# A Minibinder Against a Microvirus Nonstructural Protein

An arginine at the end of a helix marked one edge of the binding site on this nonstructural protein from Microvirus sp. From there the site ran along the helix and across a neighbouring strand to the amino terminus. An 87-residue minibinder met it with two helices and nearby loops. All structures and outcomes described here came from computation, and none was measured.

Target sequence: MKTNVYSIYDIIMKTYSLPFYAIHDAHAKRICADLVQRGEGTTVYDHPEDHDLYFLGVYDDHTGLISPEHHPEFVQHLSDYIIPREVKDNE

Starting binder sequence: SDDDYLYAEDLTEEQKQELLRRLRRLKRRLIRLAKKVKDEEDRRDLYHTVGYIEQAFQMYEMYGLIARLVVEDIEDHADDLIDEILQ

Modelled complex:
């Protein structure tokens, strides 16, 4: 079976999280949205603007390889999952 | 409001436990089928689908997080796989 592999990149620390698996981009995005909105105790919750979701590749369980061996591919800014705050500032 | 609000539903602990029970039942069903199938690729696919369930359990254990839509993604994937195998 081939499995999509993702990671969350911290723009400030310049590091990738431990990788995680998802069925497709939408599944990975939902995991990230949950972390941004309800993941108290994580840096993603505290500073979602510093984190981006990346697709690392496809893991093949016959070879043990993640392919293609190219750059991580950008998927989503996690700042996009911040719940909009209703603030009455004049524009 | 916007569409992002739909991704992170506030759930009671009882609702979270309900979602965990659904995943535990699905895991047992996948493992039972995996032990019965003769095709080795079908068996591996079933066990790897259990891997998504285990990852969801880790998210709950580490952060107390489980999302209805994430559980549905896993269930939909598992149901499609089971239907394909049992054809």
């Amino acid at each position: 079976m081939k499995t999509n592999v993702y990671s969350i990149y911290d723009i400030i620390m310049k590091t990738y999280s431990l990788p995680f698996y998802a069925i497709h981009d939408a599944h990975a995005k939902r995991i990230c949205a949950d972390l941004v909105q309800r993941g108290e105790g994580t840096t993603v919750y505290d500073h979602p603007e510093d984190h981006d979701l990346y697709f690392l590749g496809v893991y093949d369980d016959h070879t043990g390889l993640i392919s293609p061996e190219h750059h991580p591919e950008f998927v989503q800014h996690l700042s996009d999952y911040i719940i909009p705050r209703e603030v009455k500032d004049n524009e | 409001s916007d569409d992002d609000y739909l991704y992170a539903e506030d759930l009671t602990e009882e609702q979270k436990q309900e979602l965990l029970r659904r995943l535990r039942r699905l895991k047992r069903r996948l493992i039972r089928l995996a032990k019965k199938v003769k095709d080795e690729e079908d068996r591996r696919d079933l066990y790897h689908t259990v891997g998504y369930i285990e990852q969801a359990f880790q998210m709950y254990e580490m952060y107390g997080l489980i999302a209805r839509l994430v559980v549905e993604d896993i269930e939909d994937h598992a149901d499609d796989l089971i239907d394909e195998i049992l054809q």

Each trial made substitutions in the working design, the best binder up to that point.

## Trial 1

D10->T/L65->M altered two binder loops. D10 grazed target R38, while L65 lay against target D34, L35 and R38. The variant was predicted to bind worse. It yielded no reliable pose, and neither substitution could be singled out.

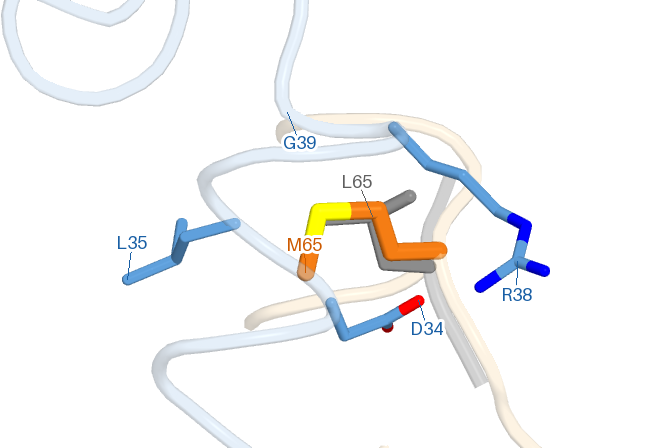
L65->M beside target D34, L35 and R38, with the old side chain gray, the new one orange and target residues blue. The close-ups each come from a single predicted structure, whose polar contacts are dashed; some don't hold up in repeat predictions, and the text doesn't count them.

## Trial 2

A67->V enlarged a loop residue that just reached target D34. Once it was introduced, the modelled interaction weakened. No dependable pose emerged, but branched valine may have crowded the loop.

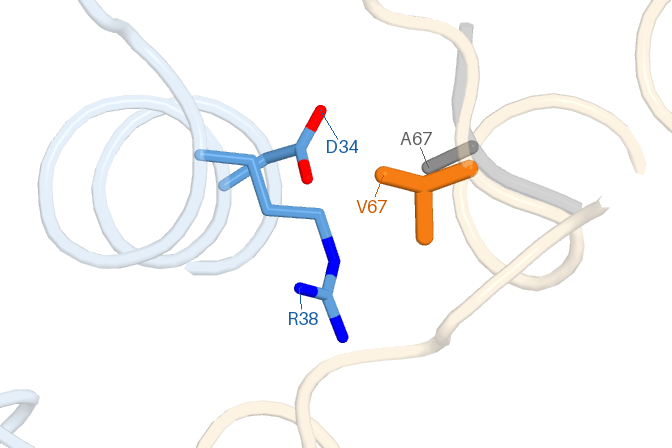
A67->V with target D34 and R38.

## Trial 3

Q55->N/L69->Q involved both contacting helices. Q55 packed against target Y21 and hydrogen-bonded to its backbone, and L69 rested on target R30. Much predicted affinity was lost, and the pose became uncertain. Asparagine may have fallen short of the strand, or glutamine may have packed less well than leucine.

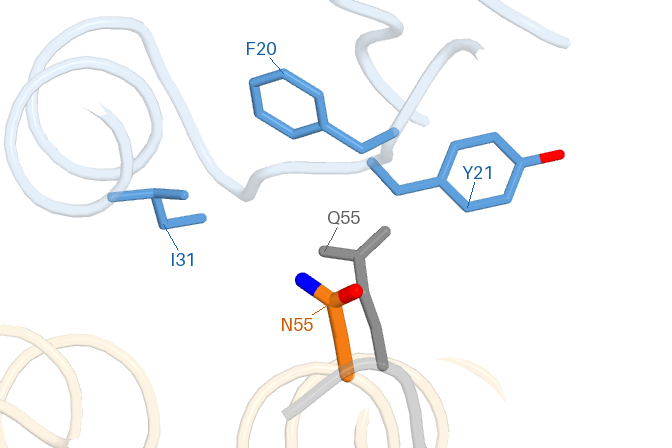
Q55->N with target F20, Y21 and I31.

## Trial 4

D2->E/A67->S paired a residue lacking steady target contact with the alanine near target D34. Computed affinity was similar to that of the working design, which was retained. S67 hydrogen-bonded to D34, but binder E9 lost its backbone bond to target R38, perhaps cancelling the benefit.

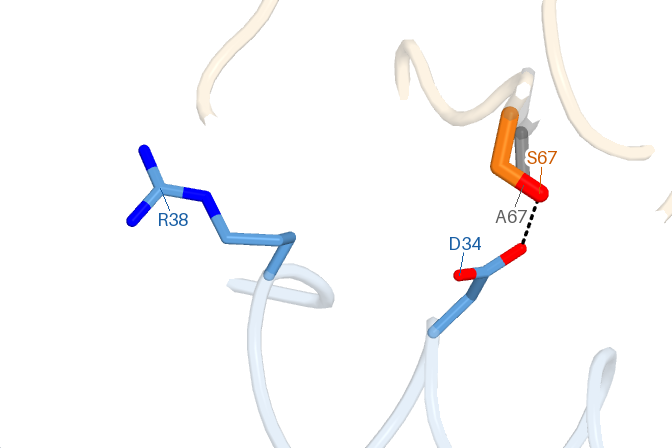
A67->S with target D34 and R38.

## Trial 5

D45->E/I74->T changed an aspartate lying against target M1 and an isoleucine brushing target I23 and H27. Modelled binding appeared greatly diminished. No trustworthy pose remained, and the modest original contacts did not explain so large a loss.

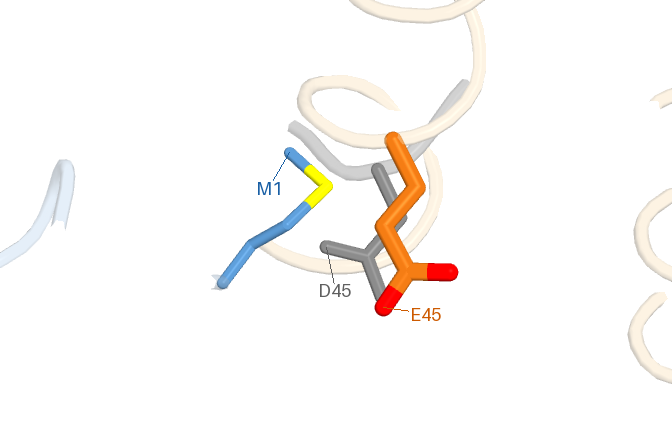
D45->E with target M1.

## Trial 6

A8->G/L65->M removed a loop methyl group that touched target D34 and Q37, and replaced the leucine on target D34, L35 and R38. The variant was predicted to rank below the working design. Yet G8 made a backbone hydrogen bond to R38, M65 kept the leucine's partners and added target G39, and binder R44 reached target H62. Glycine's flexibility and lost packing may have outweighed these gains, although methionine had now appeared in both of the losing pairs that altered L65.

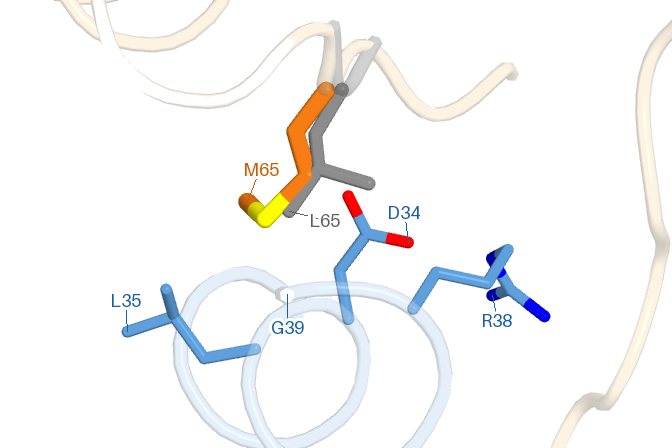
L65->M with target D34, L35, R38 and G39.

## Trial 7

E9->R reversed the charge of a loop residue whose backbone hydrogen-bonded to target R38. The variant was expected to bind far worse. It had no convincing pose, possibly because positive charge was unwelcome in a loop approaching an arginine.

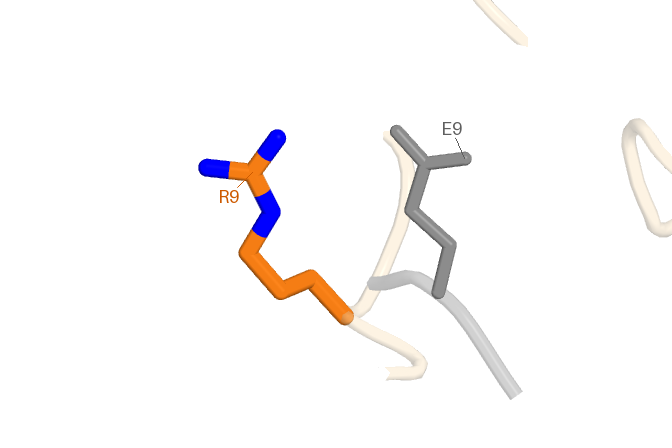
Close-up of E9->R, with no target residue near enough to be drawn.

## Trial 8

R44->Y/Y52->E altered the binder's second helix. R44 formed a salt bridge with target D61, and Y52 spread over target T3, Y21, A22 and I23. The predicted interaction weakened sharply, leaving no reliable pose. Losing the ion pair or placing a carboxylate on a largely nonpolar patch could each have been responsible.

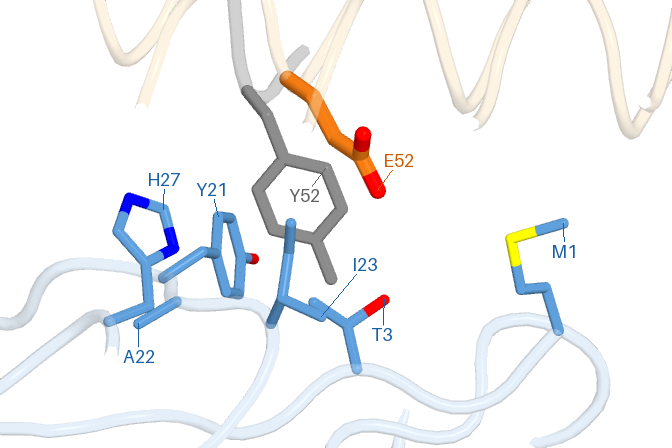
Y52->E with target T3, Y21, A22 and I23.

## Trial 9

Y52->R changed only the tyrosine covering target T3, Y21, A22 and I23. A great deal of computed affinity was lost. The binder could not be placed with confidence, suggesting that a flexible, charged chain was a poor substitute for a flat ring.

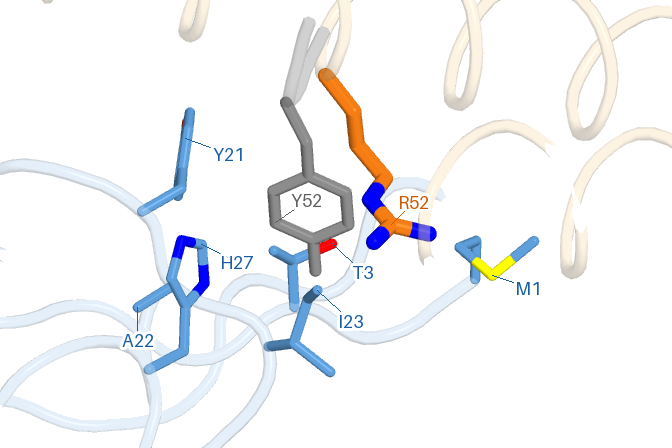
Y52->R with target T3, Y21, A22 and I23.

## Trial 10

Y52->F/D73->H removed that tyrosine's hydroxyl and replaced an aspartate that touched target H27 and formed a salt bridge with target R30. Predicted affinity was lower than for the working design. F52 kept the tyrosine's partners, whereas H73 lay against target H24 and H27 and left R30. The broken salt bridge was the likelier cause, though it was not isolated.

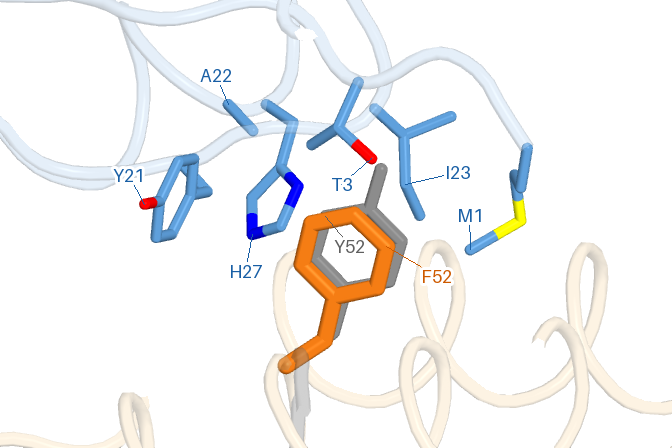
Y52->F with target T3, Y21, A22 and I23.

## Trial 11

Y52->I/L69->D exchanged the ring over target Y21 and I23 for a branched chain, and the leucine on target R30 for an acid. Modelled binding appeared much reduced, with no dependable pose. Aspartate might have paired with R30, but any such benefit apparently failed to cover the lost packing.

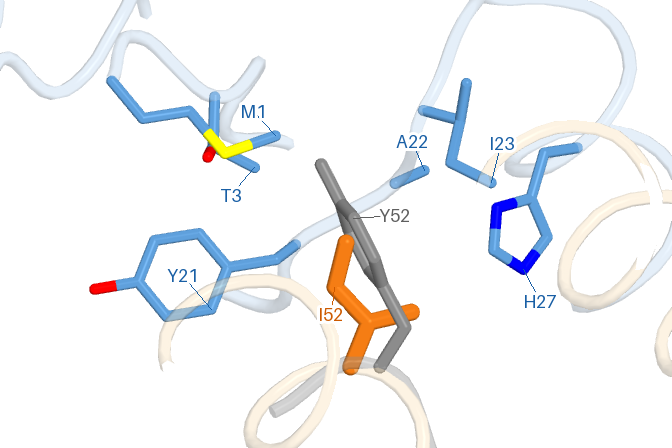
Y52->I with target T3, Y21, A22 and I23.

## Trial 12

H77->F replaced a third-helix histidine resting on target I23. The variant was predicted to rank above the working design and took its place. F77 touched target M1 as well as I23, and its larger, nonpolar ring probably suited these hydrophobic side chains better.

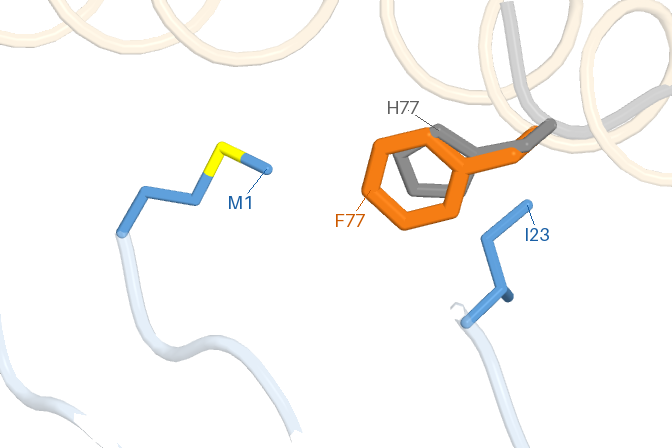
H77->F with target M1 and I23.

## Trial 13

E41->M/Y52->T removed a hydrogen-bonding partner of target H62 and shrank the tyrosine, which now touched target M1 alongside its earlier partners. The variant was predicted to bind far worse. Its pose was unresolved, as in every trial that had removed the ring at binder position 52, although methionine may have contributed.

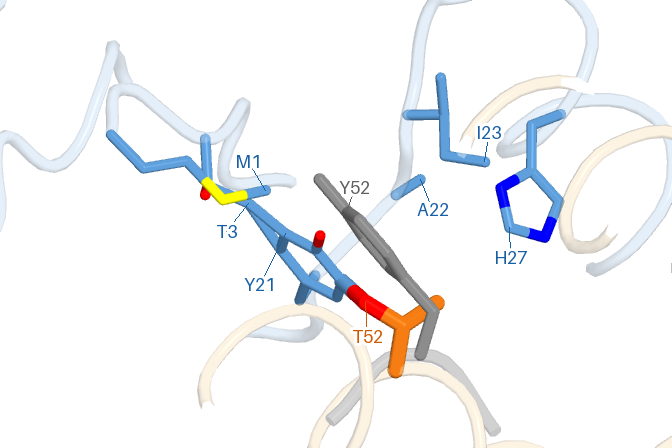
Y52->T with target M1, T3, Y21, A22 and I23.

## Trial 14

E9->I/R44->H changed the residue whose backbone bonded to target R38 and an arginine that now only skimmed target D61 and H62. The computed interaction weakened. I9 kept the backbone bond, and H44 packed against D61 and H62, hydrogen-bonding to the former. However, binder A8 lost its hold on target D34 and Q37, and binder Y52 left target M1. These indirect losses may have outweighed the local gains.

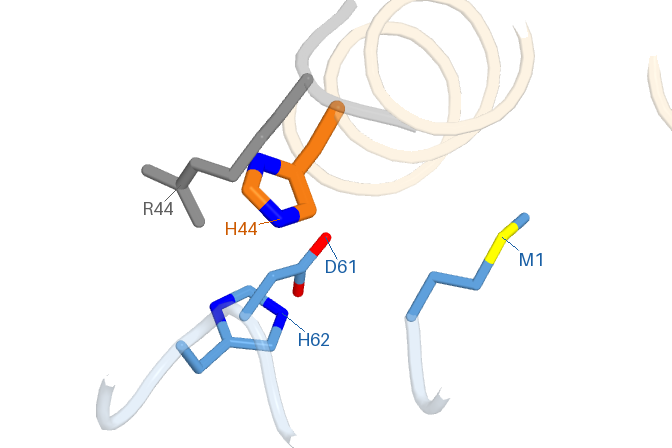
R44->H with target M1, D61 and H62.

## Trial 15

L65->Y/F77->Q replaced the leucine on target D34, L35 and R38 and the phenylalanine on target M1 and I23. Predicted affinity fell steeply, and no credible pose was found. Tyrosine may have been too bulky, and glutamine would have surrendered the nonpolar ring.

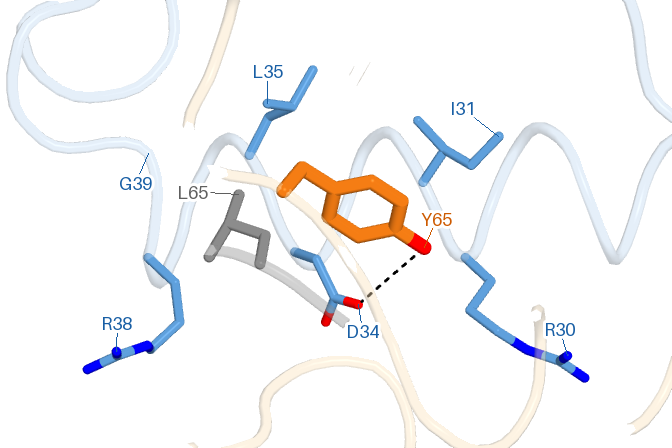
L65->Y with target D34, L35 and R38.

## Trial 16

E41->Q neutralized the glutamate hydrogen-bonded to target H62. Computed affinity matched that of the working design, which stayed in place. Q41 kept the bond and packed against H62, suggesting that the charge was dispensable.

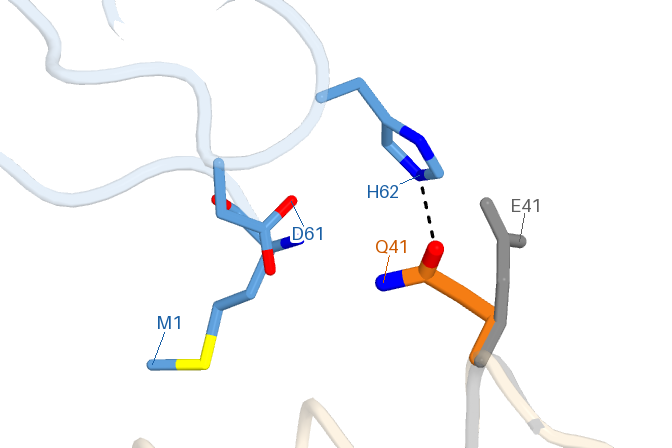
E41->Q with target D61 and H62.

## Trial 17

M59->F/L65->T changed a second-helix methionine on target L35 and the loop leucine on target D34, L35 and R38. Predicted binding appeared enhanced, and the variant became the working design. F59 reached target F20 and I31 as well as L35, while T65 hydrogen-bonded to D34 and still touched R38. Binder A67 settled against D34 and V70 against I31, although binder A8 lost D34 and target Q37. Fuller hydrophobic packing and the new polar bond were both plausible causes.

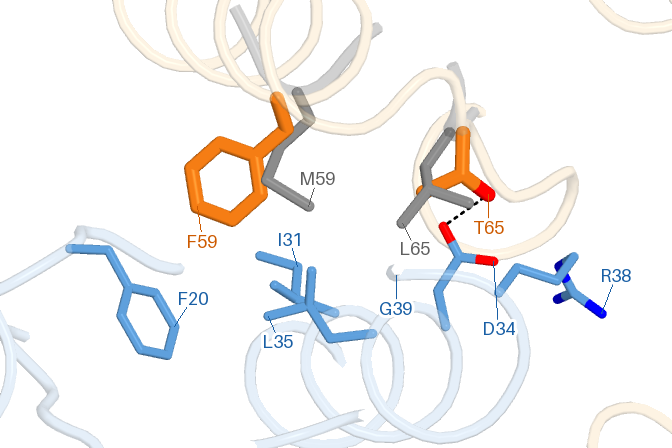
M59->F/L65->T with target F20, I31, D34, L35 and R38.

## Trial 18

Q55->H replaced the glutamine that lay against target F20 and Y21 and bonded to the Y21 backbone. The variant was expected to rank far below the working design. H55 merely grazed target I31, and binder F59 lost F20. New hydrogen bonds from binder D45 and Y52 to target M1 and T3 did not compensate. Like asparagine, histidine probably lacked glutamine's reach and geometry.

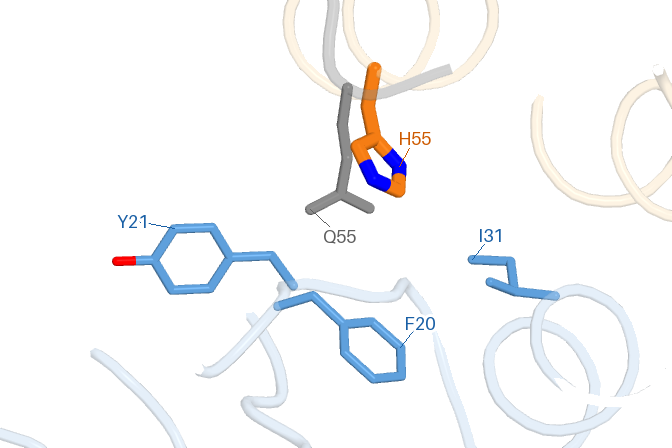
Q55->H with target F20, Y21 and I31.

## Trial 19

A8->V/D10->N altered the binder's amino-terminal loop, where A8 now scarcely touched target R38 and D10 formed a salt bridge with it. The variant was predicted to bind far better and was adopted. V8 packed against target A33, D34 and Q37, with backbone hydrogen bonds to Q37 and R38, while N10 rested on R38. Binder L6 gained contacts with target R30 and Q37, and binder Y7 hydrogen-bonded to R38. The loop seemed to have settled along the target helix, more than repaying the lost salt bridge, though neither substitution was tested alone.

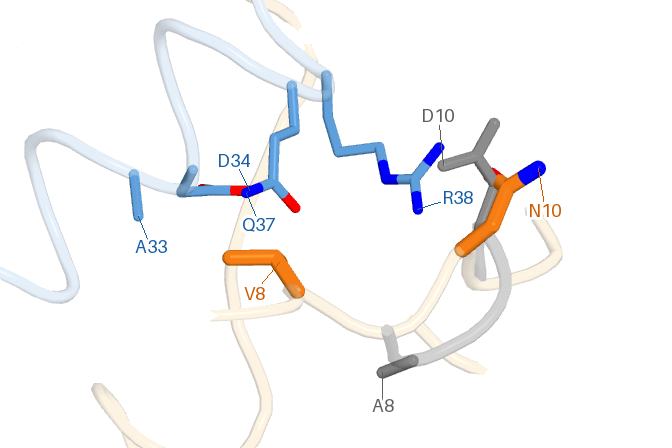
A8->V/D10->N with target A33, D34, Q37 and R38, the old binder laid onto the new pose.

## What the target wanted from a binder

The best design, from trial 19, carried A8->V/D10->N/M59->F/L65->T/H77->F. Its modelled interface was confident, and it was predicted to bind far better than the starting design.

Final binder sequence: SDDDYLYVENLTEEQKQELLRRLRRLKRRLIRLAKKVKDEEDRRDLYHTVGYIEQAFQFYEMYGTIARLVVEDIEDFADDLIDEILQ

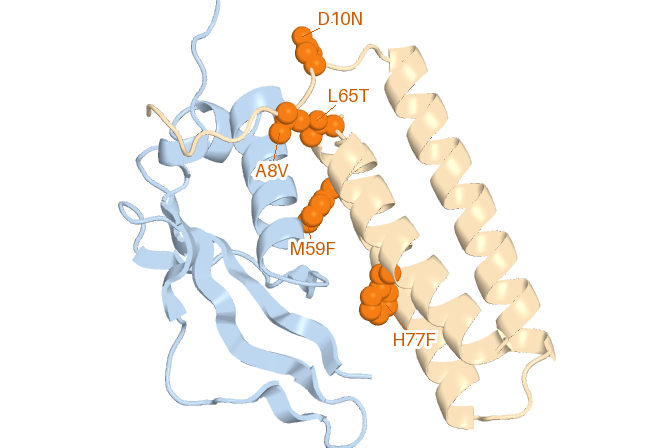
The whole final complex, with the target pale blue, the binder pale orange and side chains that differ from the start as orange spheres.

The predictions favored aromatic rings on the target's nonpolar surfaces: binder Y52 over target Y21, A22 and I23, binder F77 against target M1 and I23, and binder F59 against target F20 and I31. They also favored well-placed polar groups, with binder Q55 reaching the target Y21 backbone, binder D73 pairing with target R30, and either glutamate or glutamine at binder position 41 meeting target H62. Along the target helix, they favored binder V8 with N10 beside target Q37 and R38, and binder T65 bonding to target D34, though all three came from paired substitutions.

In the binder, the predictions argued against a nonaromatic residue at 52, a shorter amide or histidine at 55, arginine at 9 and valine at 67. Less certainly, they disfavored methionine or tyrosine at 65 and polar replacements for L69.